# Exploring a nanobody's interface with ribosomal protein uL29

The target was the large ribosomal subunit protein uL29 from Clostridia.

Target sequence: MKAKDYNAKLAKMTLDELKKEENELKAQLFKLRFQQATTAMENPTQLKFVKRDIARVKTAIKKLEIAQQAENA

Starting nanobody, numbered sequentially along the chain: EVQLVESGGGLVQPGGSLRLSCAASGFPFFMYYMGWFRQAPGQEREFVALISRVGDSTDYSDSAKGRFTISRDNAKNTVYLQMNSLKPEDTGVYFCAASGVFTRRFRAEDADYWGQGTQVTVSS

Backbone model:
């Protein structure tokens, strides 16, 4: 998915949904790293996409937490 | 160019089986939740099945549970729907769909990409 489209979908998600998305991506990352370590096969494109999207989800979570803090202030 | 191409539909007798395939290209398939929907004439598209990115979690509509099995092969960029014990009410066009974000329940509006559909007809 293009960055613009992915970030737009993240912006519509709740904090709980974003944390679940992060957990799913981290689980996928763990499986890819395990495969690389045990088979000596590289999945550089897959690793790149997963790491990139984890960073995007973390950014979306931080933005939402900041917005909620401002609302509660 | 994103493409989802369904195949494996056809005419089958009640109680029969079909296996649908959906070949994907033009996007990072392994980063997408995949699902199947179906549509009978004059009806809305209905959720049938969902599978997670790695294939370790699935969900089904009440009408599909116990009869249909969704699976995927990320090496072949393909998602499958094995349909057993088919009934006349299963008749319709079956669509492959993809969502780039986590979804607990795959709604039609969550889909980023749709296939063209494959006809399944269950006729006595």
């Amino acid at each position: 998915m293009k960055a613009k489209d992915y970030n737009a979908k993240l912006a519509k998600m709740t904090l709980d949904e974003l944390k679940k998305e992060e957990n799913e991506l981290k689980a996928q990352l763990f499986k890819l790293r395990f495969q690389q370590a045990t088979t000596a096969m590289e999945n550089p494109t897959q690793l790149k996409f997963v790491k990139r999207d984890i960073a995007r989800v973390k950014t979306a979570i931080k933005k939402l937490e900041i917005a909620q803090q401002a609302e509660n202030a | 160019e994103v493409q989802l191409v369904e195949s494996g539909g056809g005419l089958v007798q009640p109680g029969g089986s079909l296996r649908l395939s959906c070949a994907a290209s033009g996007f990072p398939f392994f980063m997408y939740y995949m699902g199947w929907f179906r549509q009978a004439p004059g009806q809305e598209r209905e959720f049938v099945a969902l599978i997670s990115r790695v294939g370790d979690s699935t969900d089904y509509s009440d009408s599909a549970k116990g009869r249909f099995t969704i699976s995927r092969d990320n090496a072949k960029n393909t998602v499958y729907l094995q349909m057993n014990s088919l009934k006349p009410e299963d008749t319709g066009v079956y669509f492959c769909a993809a969502s780039g974000v986590f979804t607990r329940r795959f709604r039609a509006e969550d889909a980023d990409y749709w296939g063209q559909g494959t006809q399944v007809t269950v006729s006595s």

All structures and binding effects described here, however reasonable they look, were computed rather than measured.

## 1. P28L/V101D/F102K/D110L

In the starting nanobody, the first incumbent, P28 rested on target F49, V101 on Y6, K9 and M13, and F102 on K20 and E21, while D110 grazed K9. The variant greatly underperformed in silico and was discarded. It had no reliable pose, possibly because charges replaced two hydrophobic contact residues in CDR3.

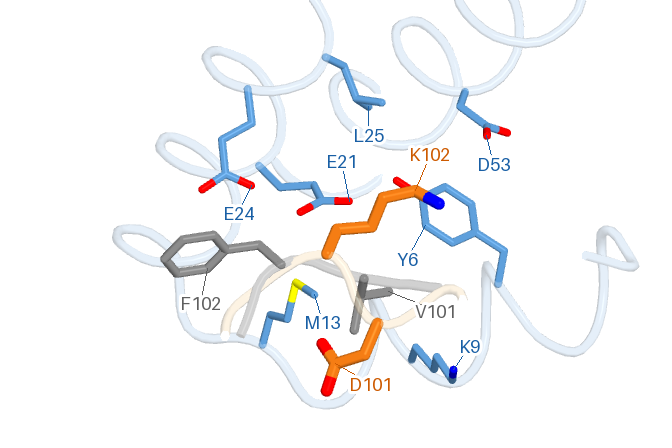
F102K and V101D near target Y6, K9, M13 and E21, with old side chains gray, new ones orange and target residues blue. In every panel, a dashed line is a polar contact in that particular model; only those that persist from model to model count as bonds in the text.

## 2. V54W/G100L

V54 in CDR2 lay against target Q28 and K31, and G100 in CDR3 skimmed target M1, Y6 and E21. This pair underperformed the incumbent in silico and was dropped. The nanobody could not be placed with confidence, and either larger side chain may have lacked room.

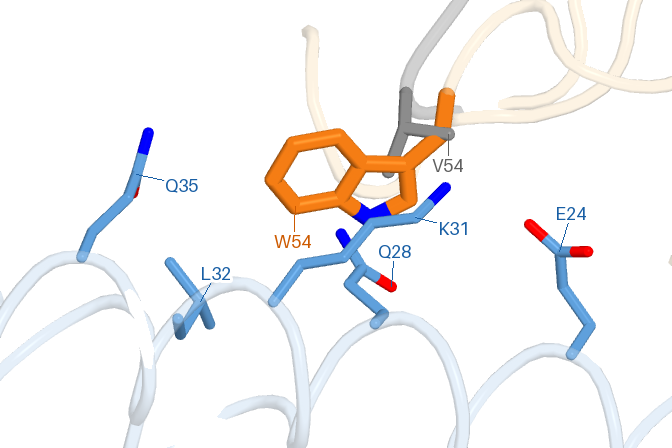
V54W beside target Q28, K31 and L32.

## 3. M31V/D56Y/S99W/F102D

Binder M31 touched target F49, V50 and D53, and F102 touched K20 and E21. Binder D56 sat near the similarly charged target E24, while S99 brushed K9. In silico, the incumbent far outperformed this variant and stayed. No dependable pose emerged. Placing an aspartate beside target E21 was one plausible cause.

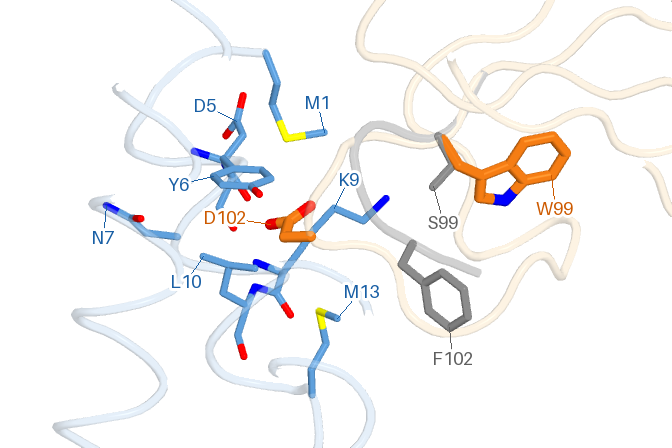
F102D and S99W, overlaid on the earlier pose, with target Y6, K9 and M13.

## 4. Y33F/V54I

Y33 in CDR1 made only glancing contact with target E21 and E24, while V54 leaned on target Q28 and K31. The variant outperformed the starting design in silico and became the incumbent. F33 now settled against target E24, and I54 kept valine's partners. Losing the hydroxyl may have let the ring sit closer, and isoleucine may have filled its site better, but neither change was tested alone.

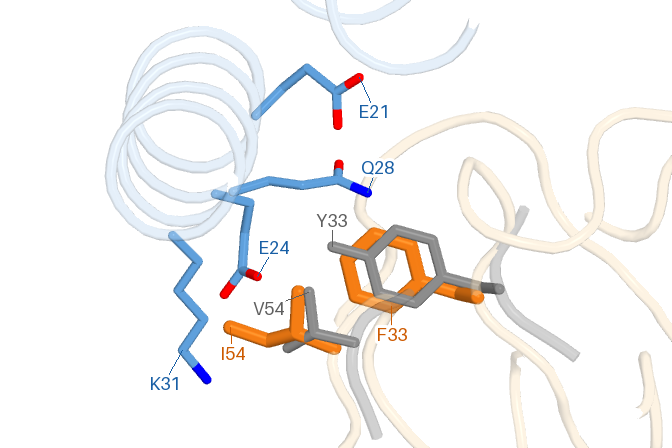
V54I and Y33F with target E21, E24, Q28 and K31.

## 5. S52D/R53G/F102R/D112S

Binder R53 and D112 formed salt bridges with target E21 and K9, respectively. S52 lay at the edge of target E24, and F102 covered target K20 and E21. The combination underperformed by a wide margin in silico and was rejected. Its pose was uncertain, perhaps because the side chains supplying those salt bridges were gone, along with the ring at 102.

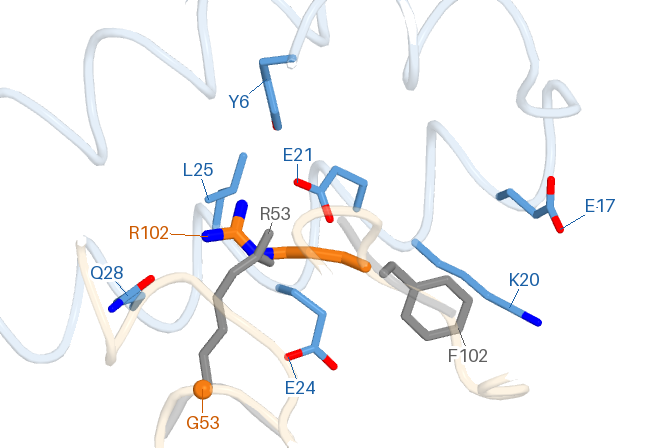
F102R and R53G, superimposed on the earlier pose, near target K20, E21 and Q28.

## 6. V101L/R104S

Binder V101 nestled among target Y6, K9 and M13, while R104 held its positive charge near that of target K20. The variant underperformed in silico, leaving the incumbent in place. L101 additionally reached target E21 and F102 reached E24, but S104 had no stable partner, and binder D110 lost a backbone hydrogen bond to target K9. The loop may have shifted unfavorably despite its added contacts.

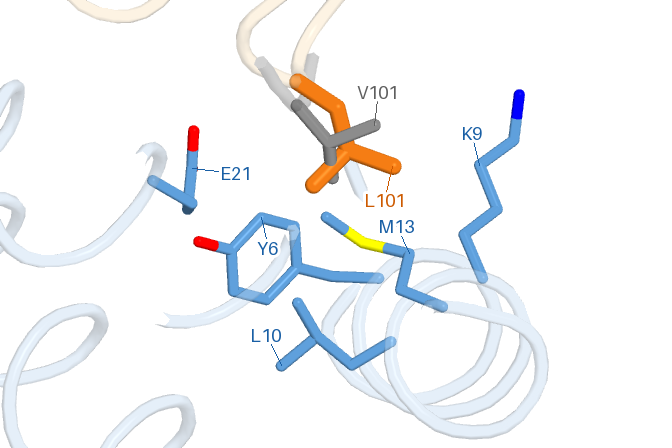
V101L among target Y6, K9, M13 and E21.

## 7. Y32W/R53I/F102D/R104W

Binder Y32 hydrogen-bonded to the backbone of target M1, R53 and F102 both engaged target E21, and R104 lay near target K20. Computation had this variant underperforming heavily, and it was set aside. It gave no trustworthy pose. Removing a positive charge while adding a negative one near target E21 probably suited that acidic surface poorly.

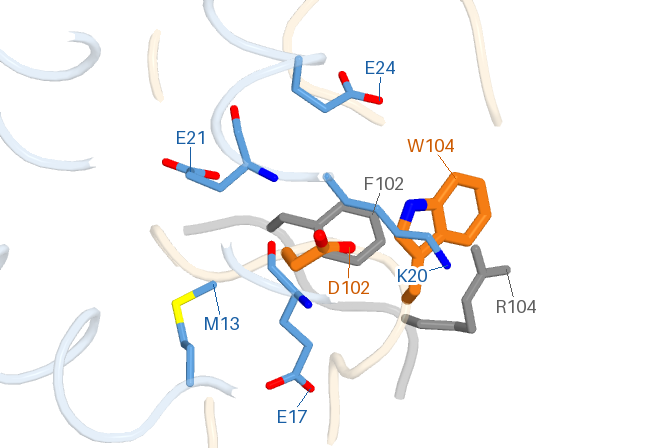
F102D and R104W, placed on the earlier pose, near target E17, K20 and E21.

## 8. I54N/F102Q

Binder I54 contacted target Q28 and K31, and F102 lay across target K20 and E21. The incumbent outperformed this pair in silico and was retained. N54 made a backbone hydrogen bond to target K31 but lost isoleucine's packing, while Q102 held target E21 and let go of K20. Long polar side chains have hydrocarbon stems, and those on the target may have preferred less polar partners.

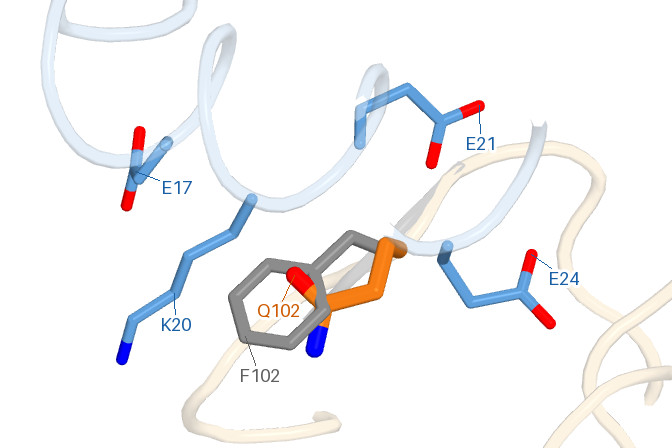
F102Q beside target K20 and E21.

## 9. P28T/M31Q/D56N/T103V

In CDR1, P28 touched target F49, and M31 touched F49, V50 and D53. Binder D56 sat close to target E24, while T103 had no lasting contact. Together the changes outperformed the incumbent in silico, and all were carried forward.

Q31 hydrogen-bonded to target D53, T28 and N56 made only faint contacts, and V103 remained unengaged. Binder F30 gained packing against target Q28, and I54 gained contact with A27 and a backbone hydrogen bond to K31, although D110 lost its bond to K9. A polar partner for D53 and less repulsion at E24 could both have helped.

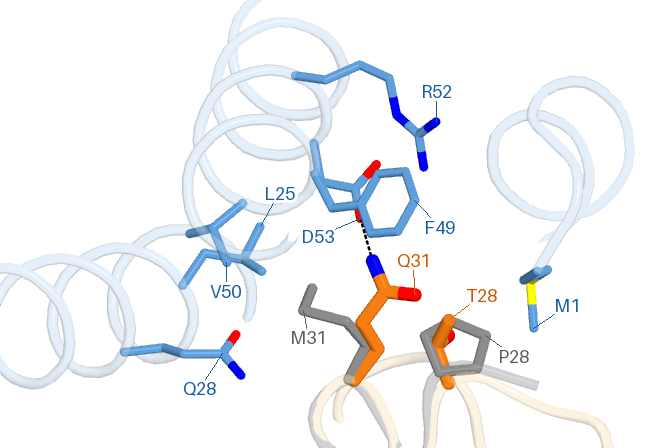
M31Q and P28T near target M1, F49, V50 and D53.

## 10. Q31F/I54F/N56S/R104T

Binder Q31 bonded to target D53, I54 fitted against A27, Q28 and K31, and N56 grazed E24. R104 formed a salt bridge with target D16 while remaining near K20. This set underperformed severely in silico and was abandoned. No convincing pose was found. Phenylalanine could not replace glutamine's hydrogen bond, and a ring at 54 may have crowded the target helix.

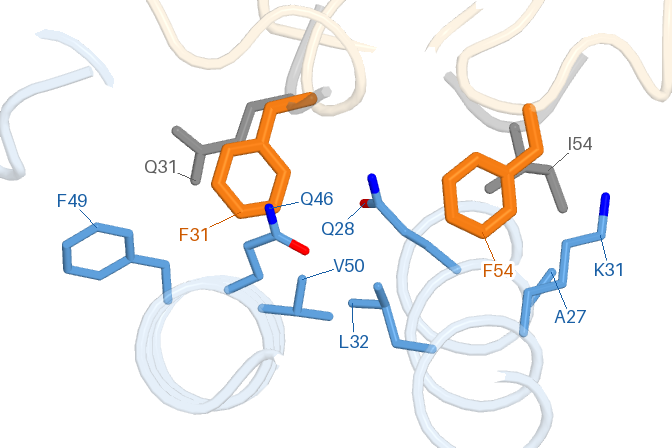
I54F and Q31F with target A27, Q28, K31 and F49.

## 11. S99T/F102Y

Binder S99 had no persistent target contact, whereas F102 spanned target E17, K20 and E21 and made a backbone hydrogen bond to E21. Outperforming the incumbent in silico, this variant took its place. Y102 kept the same partners, and T99 still had none. Binder Q31 gained a hydrogen bond to the backbone of target M1, while F30 lost its packing against Q28. Tyrosine may have suited the charged surroundings, or threonine may have steadied the loop, but the contacts did not settle the cause.

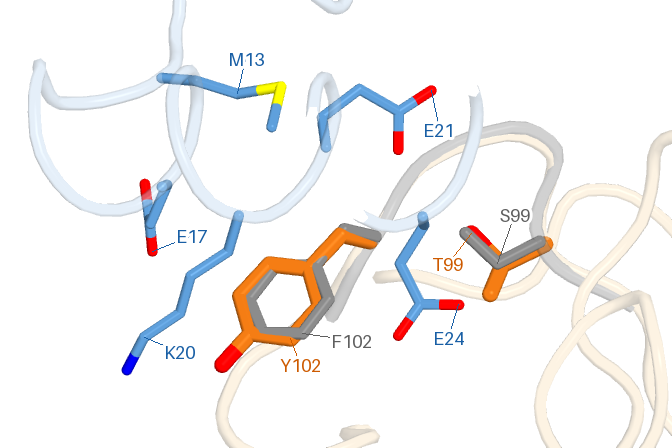
F102Y and S99T with target E17, K20 and E21.

## 12. F33R/G100S

Binder F33 rested against target E24, and G100 lightly touched M1, Y6 and E21. The pair underperformed in silico and was not kept. R33 and R53 both gained salt bridges to target E24, and S100 touched target M1 and hydrogen-bonded to K9, but Q31 lost its bond to M1. The new polar contacts may not have repaid the cost of stripping water from those groups.

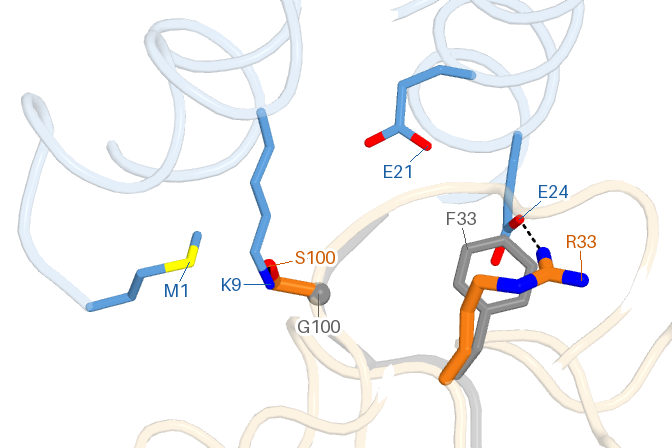
G100S and F33R near target M1, K9, E21 and E24.

## 13. I54Y/Y102D

Binder I54 lay along target A27, Q28 and K31, and Y102 along E17, K20 and E21. The incumbent remained, far outperforming the variant in silico. The pose was unresolved, as with every earlier variant carrying an aromatic residue at 54 or aspartate at 102. Crowding and repulsion from the target's glutamates were both plausible.

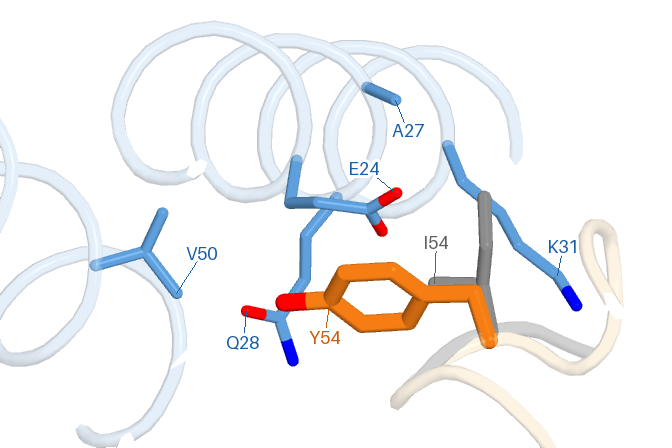
I54Y, overlaid on the earlier pose, beside target A27, Q28 and K31.

## 14. Y102A/R104N

Binder Y102 covered target E17, K20 and E21, while R104 only just reached E17. These changes underperformed sharply in silico and were discarded. A102 kept the backbone hydrogen bond to target E21 but rested against K20 alone. N104 hydrogen-bonded to target K20, and Q31 lost its bond to M1. Losing the ring's broad surface was a likely cause, though it was not isolated.

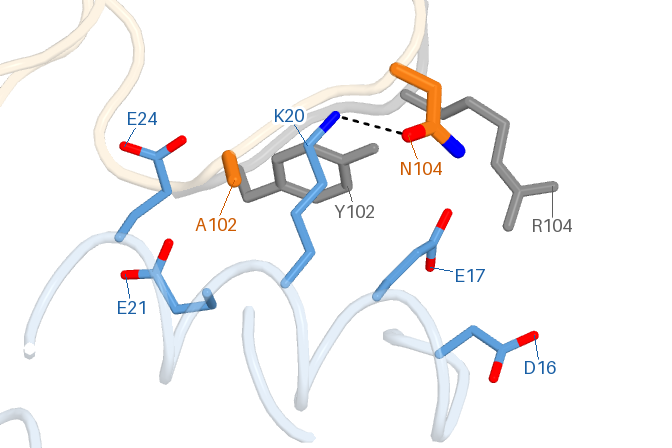
Y102A and R104N near target E17, K20 and E21.

## 15. Q31M/V101K

Binder Q31 hydrogen-bonded to target D53 and the backbone of M1, while V101 sat among target Y6, K9 and M13. In silico the variant greatly underperformed, so the incumbent stood. No reliable pose resulted. Earlier designs had accommodated methionine at 31, so suspicion fell mainly on lysine entering a largely hydrophobic site beside target K9.

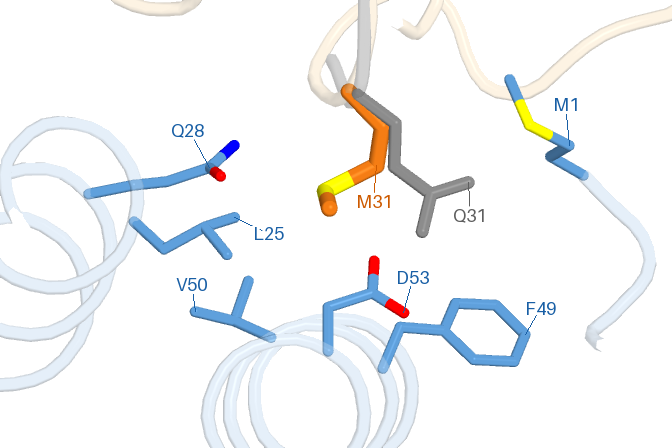
Q31M, superimposed on the earlier pose, near target M1, F49 and D53.

## 16. F33W/Y102H

Binder F33 contacted target E24, and Y102 contacted E17, K20 and E21. The variant underperformed by a large margin in silico and was dropped. W33 still met target E24, and H102 kept K20 and E21 but lost E17. So small a difference in contacts did not explain so large a decline.

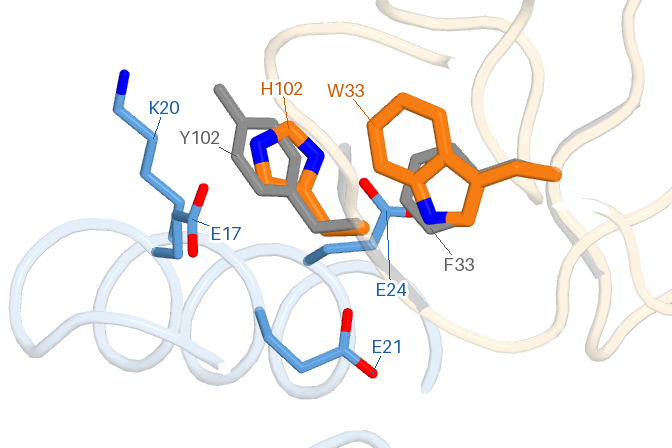
Y102H and F33W with target E17, K20, E21 and E24.

## 17. R53Q/D112Y

Binder R53 paired with target E21 and leaned on Q28, while D112 paired with target K9. The incumbent strongly outperformed this variant in silico and was kept. The variant could not be positioned reliably. As in variant 5, both charged side chains were replaced, suggesting that at least one of their salt bridges mattered.

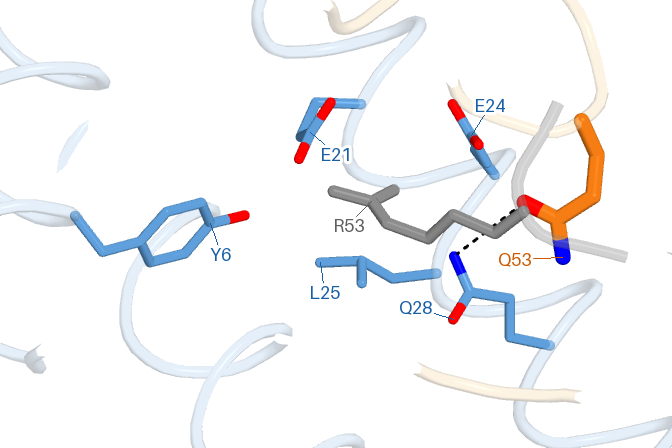
R53Q near target E21, E24 and Q28.

## The final design and what the predictions favor

Variant 11 was the best overall, carrying P28T/M31Q/Y33F/V54I/D56N/S99T/F102Y/T103V. It far outperformed the starting nanobody in silico, and its interface was predicted with confidence.

Final sequence: EVQLVESGGGLVQPGGSLRLSCAASGFTFFQYFMGWFRQAPGQEREFVALISRIGNSTDYSDSAKGRFTISRDNAKNTVYLQMNSLKPEDTGVYFCAATGVYVRRFRAEDADYWGQGTQVTVSS

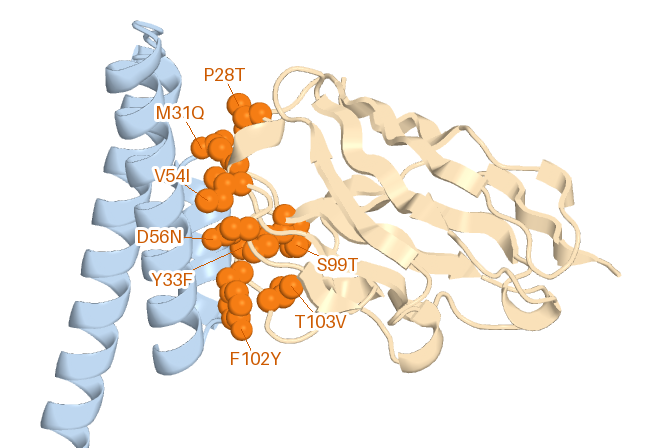
The whole final complex, with the target pale blue, the binder pale orange and side chains that differ from the start as orange spheres.

Because changes always came in groups, preferences at single positions are inferences. In CDR3, the predictions favor a compact hydrophobic valine at 101 against target Y6, K9 and M13, and tyrosine or phenylalanine at 102 across target E17, K20 and E21. They also favor isoleucine at 54 against target A27, Q28 and K31, and phenylalanine at 33 against target E24. Binder F30, never varied, and Y32 extend the interface over target Q46, F49 and M1.

Among polar residues, they favor arginine at 53 for target E21, aspartate at 112 for target K9, glutamine at 31 for target D53 and M1, and a neutral residue at 56 near target E24.

The predictions disfavor charge at 101, small or charged residues at 102, aromatic bulk at 54 and removal of the salt-bridging pair at 53 and 112. On this highly charged target, they reward closely fitting nonpolar surfaces supported by well-placed polar partners.